Q: The target is a cyclophilin TM1367-like domain-containing protein: MPTDILRHRSDPVARRAAAPEATAVQHGPGSRVILIRAGRIELEAALAATATAERIWAALPLFGVAEPWGEAIHVEIPIASGRDRTARLMARPGDICLWSEERRIILPFGPTPISRPGEMRMPAPVNVFATALGDVKVLQGVRVGEKVSLLRRPGEGMRQR

The starting design is an 81-residue minibinder: MRRRRRFMSLRIMRRAILRLFRRSRRVARKIDRVFDGVSEEDEELAMAIFAVLIDVAYSGLSEEEAERVADEIYEIVKRRR

Computed backbone of the complex, before any changes:
């Protein structure tokens, strides 16, 4: 009801917000891998080649508490970071994100409460710092208050050039 | 000392939005007034307002256009009371 009214009034704004962005997040052989655990749920993710990813890696292990928000999991963490130049308002499947201003990791796996059809819309442009290596839909099982950890995958810190 | 947040609360949404408009005092003041009128129990309205104001902040709208959107939202919020 109120949202219907706001949707009509926001049509011109929505058109202006729909800027396409190419992803700069890359993965390849040798990408560092992190392990995300939430209760019984485990998900691996390959770190991106971004400043945010370096900060996250250096700070691991990280711990927090799951706060579901639509089809996304938020986790407050003690990471101070600036916004990457590649930050995006629209997430893509598999994106593992940092909302730098609120110090929250966001693990999206589908539409959020502010998404339009076909969107995975974040509450701000987010720094994508890793890409999931498995099916993010497993995150649907994460409950509010679940303890979350982000870890270096065993053996990852032993790599040499 | 009392903070056990469960998920995106009205307080977090309000803080996040006001941060986006801190350079635009007039817009920020109007937005603050909008949020003053939103009940925490009305999650649907809060989310809709949040979605629209995110669009305003990242769409390149002029300050005048942003003010008009905030005014329109405020009138809607007032009528729900």
């Amino acid at each position: 009801m109120p949202t219907d009214i706001l949707r009509h009034r926001s049509d011109p704004v929505a058109r202006r917000a729909a800027a396409p962005e190419a992803t700069a997040v890359q993965h390849g052989p040798g990408s560092r891998v992190i392990l995300i655990r939430a209760g019984r749920i485990e998900l691996e993710a390959a770190l991106a080649a971004t400043a945010t990813a370096e900060r996250i890696w250096a700070a691991l292990p990280l711990f927090g508490v799951a706060e579901p928000w639509g089809e996304a999991i938020h986790v407050e963490i003690p990471i101070a970071s600036g916004r990457d130049r590649t930050a995006r308002l629209m997430a893509r499947p598999g994106d593992i994100c940092l909302w730098s201003e609120e110090r929250r990791i966001i693990l999206p796996f589908g539409p959020t409460p502010i998404s339009r059809p076909g969107e995975m819309r974040m509450p701000a442009p987010v720094n994508v710092f890793a890409t999931a290596l498995g099916d993010v839909k497993v995150l649907q099982g994460v409950r509010v208050g679940e303890k979350v950890s982000l870890l270096r995958r065993p053996g990852e810190g032993m790599r040499q050039r | 000392m009392r903070r056990r947040r469960r998920f995106m609360s009205l307080r977090i949404m309000r803080r996040a939005i006001l941060r986006l408009f801190r350079r635009s005092r007039r817009v920020a003041r109007k937005i603050d007034r909008v949020f003053d009128g939103v009940s925490e129990e009305d999650e649907e309205l809060a989310m809709a307002i949040f979605a629209v104001l995110i669009d305003v902040a990242y769409s390149g709208l002029s300050e005048e256009e942003a003010e008009r959107v905030a005014d329109e939202i405020y009138e809607i919020v007032k009528r729900r009371r």

Where do the two meet?

A: The binder's first helix lies against target Trp99 and Glu102, and the loop before it reaches target Trp69. Its third helix covers target Pro113, Ile114 and Pro123, beside Arg116 and Arg121, while its fourth meets the target's N-terminal helix. Structures and outcomes alike are computed, not measured, with each effect inferred by comparing modelled interfaces. Each step changes the best binder so far, called the reference.

Q: What do Met47 to Asp and Tyr58 to Glu do?

A: They are predicted to boost binding, and the variant becomes the reference. Both sit in the third helix. Met47 rests against target Trp69 and Pro113, whereas Asp47 hydrogen-bonds to the tryptophan and keeps the proline contact. Position 58 trades a hydrogen bond to target Arg83 and contact with Pro125 for a salt bridge to Arg121, and the binder shifts. Both acids seem to find suitable partners, though neither can be credited alone.

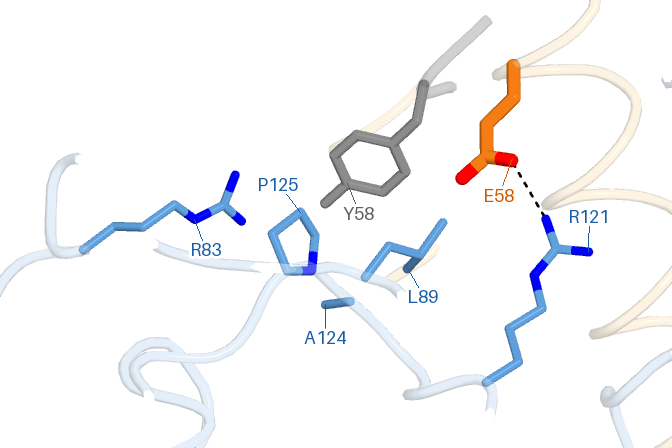
Tyr58 to Glu near target Arg83, Arg121 and Pro125, with the old side chain gray, the new one orange and target residues blue. These views use one predicted model apiece and draw its polar contacts as dashes; the text counts only contacts that most of the models share.

Q: What about Phe7 to Met, Ile12 to Leu, Asp55 to Gln and Glu58 to Arg?

A: That variant is far less likely to bind, by the model, and is dropped. Met7 and Leu12 add some contact in a different pose, but Gln55 loses the salt bridges to target Arg9, Arg116 and Arg121. Arg58 bonds to the target backbone at Pro113 and Ser115 instead of pairing with Arg121. Removing two acids from an arginine-rich patch probably costs a great deal.

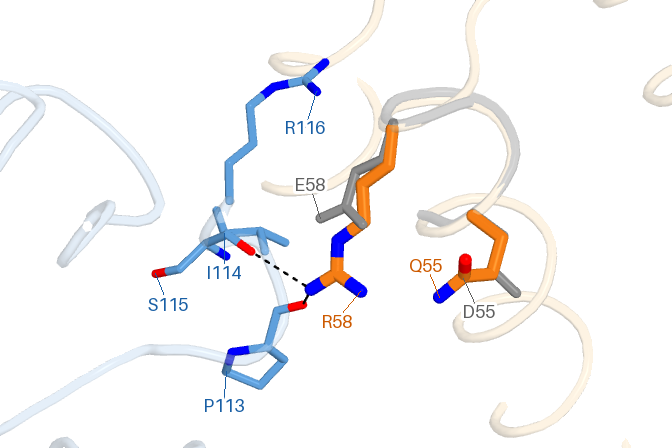
Glu58 to Arg and Asp55 to Gln near target Pro113 through Arg116, with the old binder laid onto the new pose.

Q: And Ile12 to Asn, Phe50 to Leu, Asp55 to Gln and Glu58 to Tyr?

A: These are predicted to diminish binding sharply, so the reference stays. The variant cannot be placed reliably, leaving its contacts unknown. It removes the same two acids, puts a polar group where Ile12 meets target Trp99, and takes away the ring that meets target Trp69, Ile114 and Pro123. Any of these could matter.

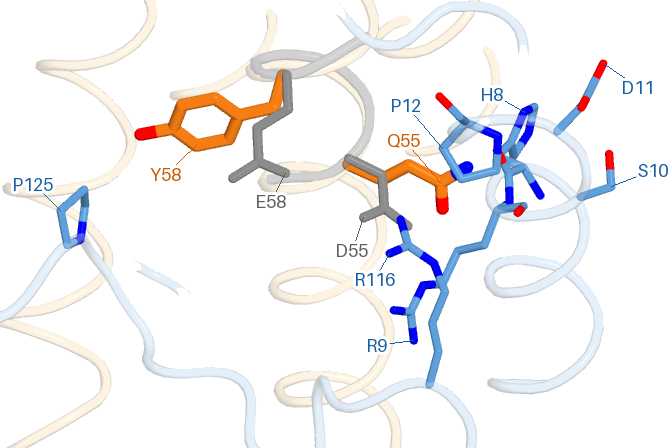
Glu58 to Tyr and Asp55 to Gln, laid onto the earlier pose near target Arg9, Arg116 and Pro125.

Q: How do Phe7 to Ile, Phe50 to Ile, Ala51 to Gly and Glu65 to His fare?

A: By the model, binding becomes much less likely, and none is kept. Ile7 gains target Glu67 and Val144, but Ile50 loses Trp69 and Pro123, and Gly51 only grazes target Arg9 and Ile114. The binder's Glu58 salt bridge also goes, while position 65 stays off the interface. Smaller side chains may leave the third helix poorly seated, and glycine tends to weaken helices.

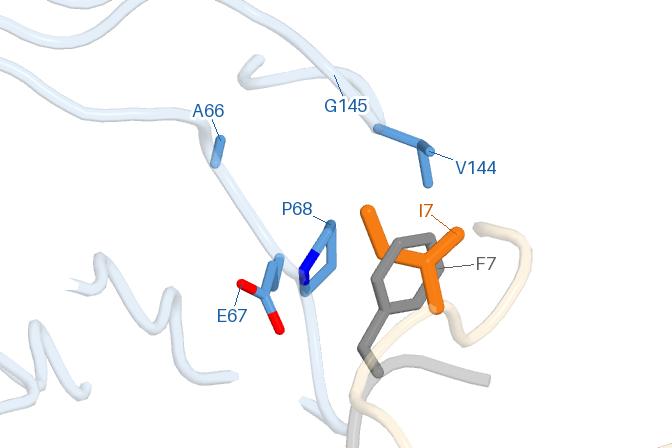
Phe7 to Ile near target Glu67, Pro68 and Val144.

Q: What happens with Val52 to Asp and Glu72 to Ala?

A: The pair is predicted to diminish binding and is set aside. Val52 nestles among target Ile5, His8 and Arg9, whereas Asp52 bonds to the backbone of Ile5 and Leu6. Ala72 gives up a hydrogen bond to target His8, and binder Leu45 and Ala48 lose their hold on that helix. A charge may suit this greasy surface poorly.

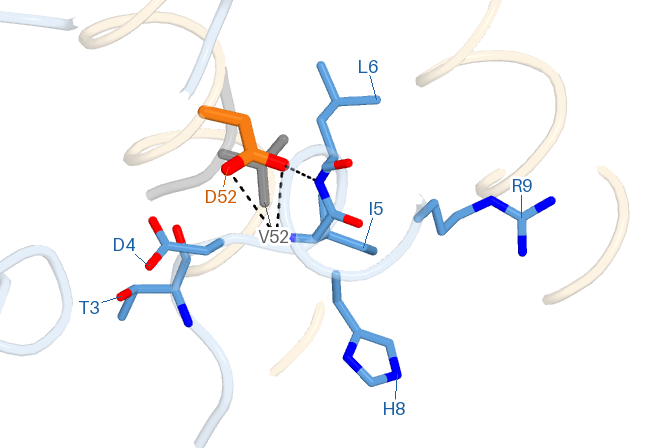
Val52 to Asp near target Ile5, Leu6, His8 and Arg9.

Q: And Ile54 to Glu with Gly60 to Tyr?

A: The model makes this design far less likely to bind, so the reference holds. Beforehand, Ile54 only brushes target Ile114, Arg121 and Pro123, and Gly60 lies in a loop with no lasting target contact. No dependable pose emerges afterward, so contacts cannot explain the loss.

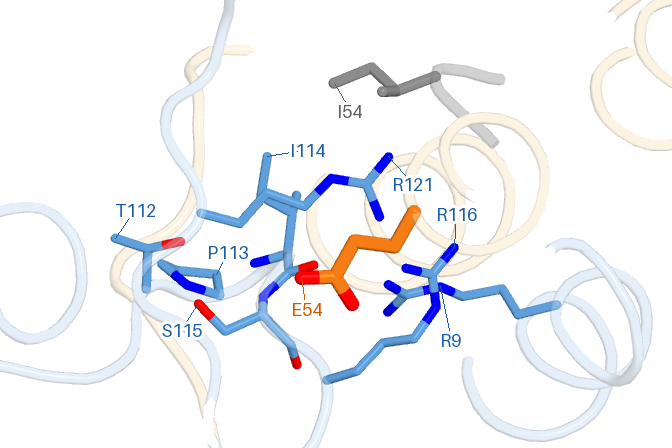
Ile54 to Glu, laid onto the earlier pose near target Ile114, Arg116 and Arg121.

Q: What of Met8 to Thr, Ile49 to Val, Asp55 to Gln and Arg80 to Tyr?

A: This step is predicted to diminish binding greatly and is discarded. Thr8 loses methionine's contacts with target Trp69 and Trp99, Val49 loses target Ile5, and Tyr80 loses a faint touch on the target's N-terminus. Gln55 merely skims target Arg116. Lost hydrophobic contact and lost charge pairing may both contribute.

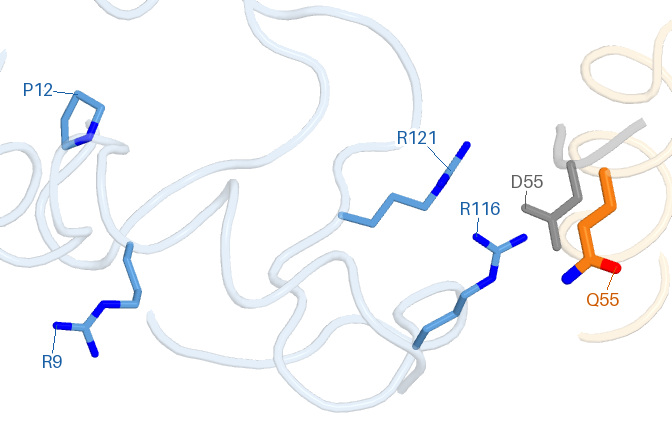
Asp55 to Gln near target Arg9, Arg116 and Arg121.

Q: How about Phe7 to Tyr and Ile12 to Val?

A: The result is more likely to bind, by the model, and becomes the reference. Where Phe7 hardly reaches target Pro68, Tyr7 forms a backbone-to-backbone hydrogen bond with it and lies against Glu67 and Val144. In the first helix, Val12 keeps target Trp99 and Glu102 and adds Arg104. The loop may be better seated, though its new bond does not use the tyrosine hydroxyl.

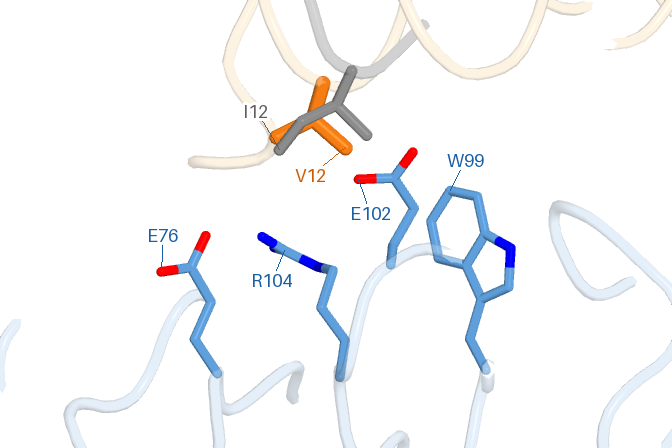
Ile12 to Val near target Trp99, Glu102 and Arg104.

Q: What follows from Met13 to Trp and Asp55 to Glu?

A: They are predicted to diminish binding steeply, and neither is kept. Trp13 makes fuller contact with target Trp69, but Glu55 pairs only with target Arg116, losing Arg9, Arg121 and a bond to the Ser10 backbone as the binder shifts. This suggests that length matters at position 55 as well as charge.

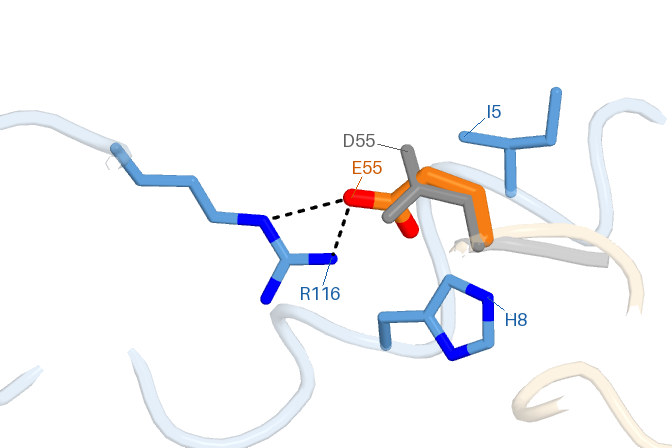
Asp55 to Glu near target Ile5, His8 and Arg116, with the old binder laid onto the new pose.

Q: And Arg5 to Asn, Glu44 to Lys, Asp47 to Ser and Ile76 to Val?

A: Binding is far less likely, by the model, so the reference stands. Ser47 preserves aspartate's contacts with target Trp69 and Pro113, and positions 5 and 44 have little contact to lose. Val76, however, lets go of target Asp4 and Ile5, and binder Ala48, Ala51 and Val52 lose contacts on the same helix. That loosening may explain the result.

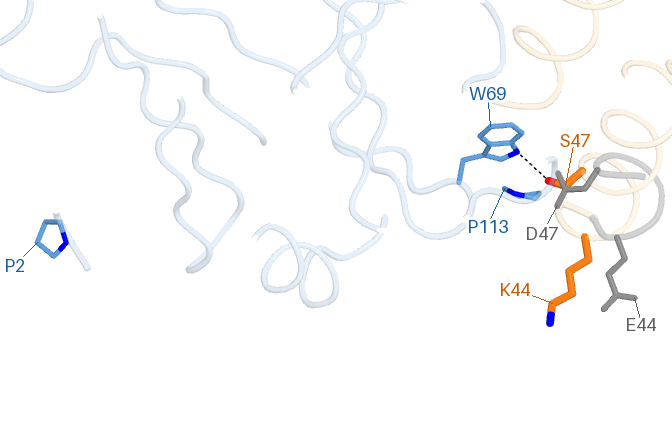
Asp47 to Ser and Glu44 to Lys near target Pro2, Trp69 and Pro113.

Q: What do Arg4 to Phe and Asp47 to Phe bring?

A: They are predicted to diminish binding and are left behind. Phe4 finds a new contact with target Val144. Phe47 touches target Trp69 and Pro113 but cannot keep the hydrogen bond, and binder Ala51 and Val52 lose contacts with the target's N-terminal helix. The ring may be too bulky to preserve the pose.

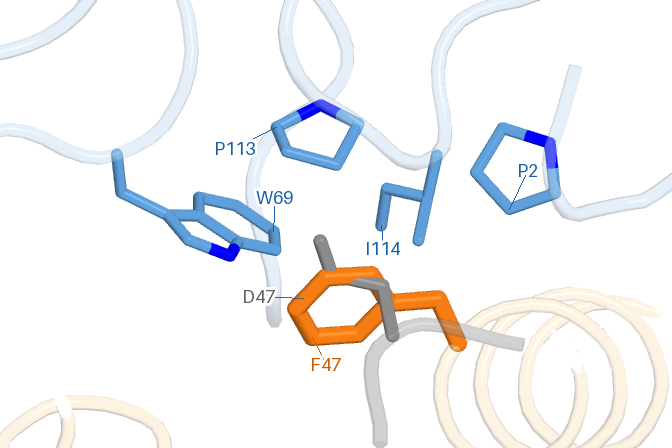
Asp47 to Phe near target Trp69, Pro113 and Ile114.

Q: What about Arg5 to Phe, Tyr7 to Phe, Ile49 to Val and Glu72 to Ala?

A: By the model, this variant is much less likely to bind, and it is dropped. Phe5 settles against target Glu67, Val144 and Gly145, but Phe7 lacks the backbone bond to Pro68. Val49 and Ala72 lose target Ile5 and His8, respectively. Extra loop contact apparently cannot offset these losses.

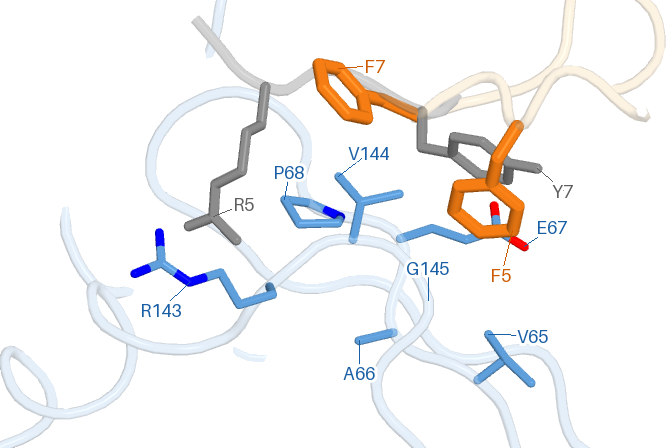
Tyr7 to Phe and Arg5 to Phe near target Glu67, Pro68 and Val144.

Q: And Tyr7 to Ile, Arg15 to Lys, Ala51 to Leu and Glu58 to Arg?

A: Together they are predicted to diminish binding severely, so none carries forward. Lys15 retains the salt bridge to target Glu102, but the pose is different, and Ile7 and Leu51 come away from the target. Arg58 loses the pairing with target Arg121 and sits near Arg116, where like charges probably repel.

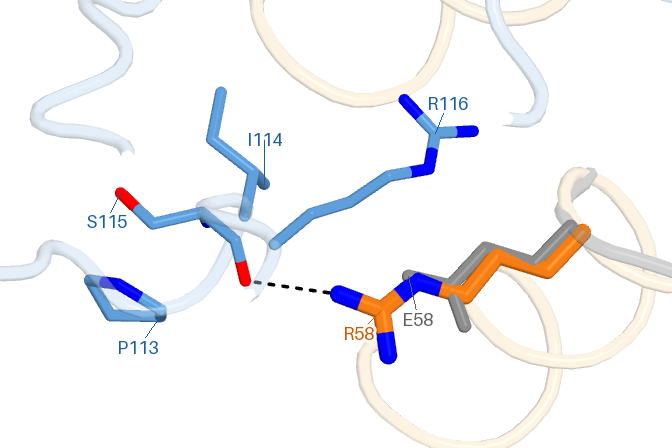
Glu58 to Arg near target Ser115 and Arg116, with the old binder laid onto the new pose.

Q: How do Leu45 to Lys and Glu58 to Asp compare?

A: They leave the design far less likely to bind, by the model, and are not kept. Asp58 still pairs with target Arg121, while Lys45 loses light contact with target Pro2 and Ile5. Binder Ala48, Ala51 and Val52 lose contacts with the target's N-terminal helix. The shorter acid might pull the binder out of position, or lysine might suit that surface poorly.

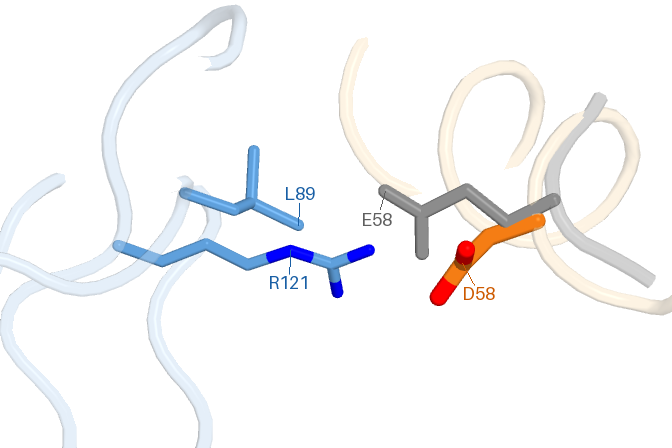
Glu58 to Asp near target Leu89 and Arg121.

Q: What happens with Val38 to Leu, Ile54 to Gln, Glu63 to Asp and Ile73 to Leu?

A: This step is predicted to boost binding and gives the new reference. Where Ile54 makes only glancing contact, Gln54 meets target Leu89 and hydrogen-bonds to Arg121 and the backbone of Met122 and Pro123. Position 73 trades a light touch on target Ile5 for packing against Leu6, while positions 38 and 63 stay off the interface. Some contacts go, including binder Phe50 with target Trp69. An amide can both donate and accept hydrogen bonds, which plausibly helps here, but its effect is not isolated.

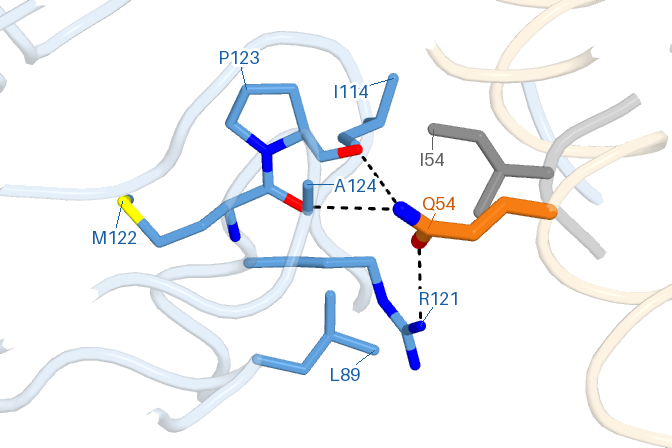
Ile54 to Gln near target Leu89, Arg121, Met122 and Pro123.

Q: And Arg5 to Asn with Val56 to Ala?

A: Predicted binding is essentially unchanged, and the reference stays. Asn5 picks up target Val144, which Arg5 does not hold, while neither residue at position 56 engages the target. Both positions seem peripheral.

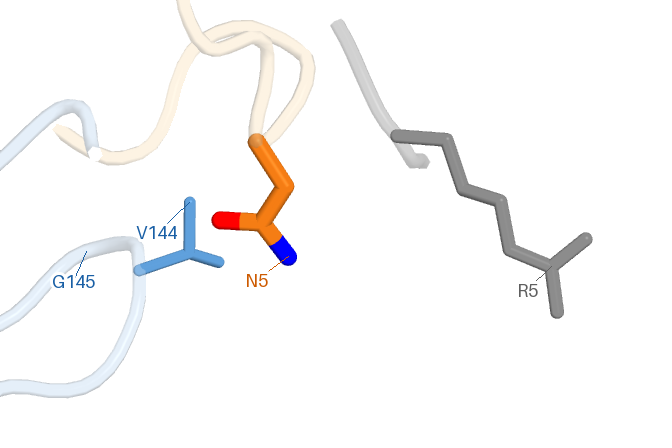
Arg5 to Asn near target Val144 and Gly145, with the old binder laid onto the new pose.

Q: Which design comes out best overall?

A: The one carrying Tyr7, Val12, Leu38, Asp47, Gln54, Glu58, Asp63 and Leu73. By the model, it is far more likely to bind than the start, and its interface is predicted with confidence. Its sequence is: MRRRRRYMSLRVMRRAILRLFRRSRRVARKIDRVFDGLSEEDEELADAIFAVLQDVAESGLSDEEAERVADELYEIVKRRR

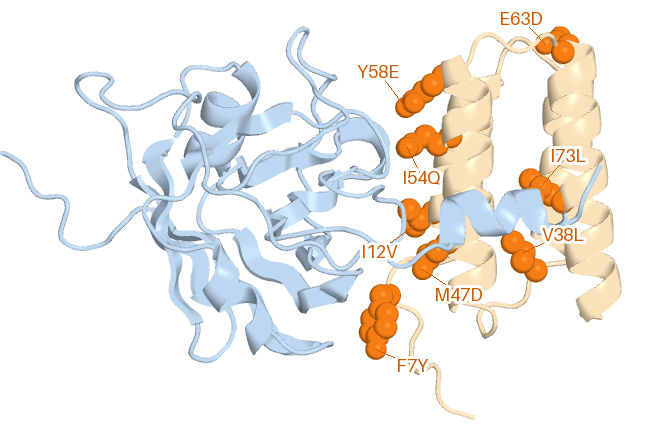
The final complex, with the target pale blue, the binder pale orange and side chains that differ from the start as orange spheres.

Q: So what does this target want from a binder?

A: Since the changes come in groups, single-position preferences are inferences. Along the binder's third helix, the predictions favor Asp55 facing target Arg9 and Arg116, Glu58 facing Arg121, an amide at 54 for the target backbone, and Asp47 bonding to Trp69. They also favor aromatic Phe50 and small Ala51 against target Ile114.

On one flank, hydrophobic binder residues Val52, Val69, Leu73 and Ile76 cover target Ile5 and Leu6. On the other, binder Tyr7 meets target Pro68 and Val144, binder Met8, Val12 and Ala16 cover target Trp99, and binder Arg15 and Arg19 pair with target Glu102.

The predictions disfavor designs that neutralize or resize the acids at 55 and 58, put arginine at 58 or an acid at 52 or 54, or loosen contact with the target's N-terminal helix.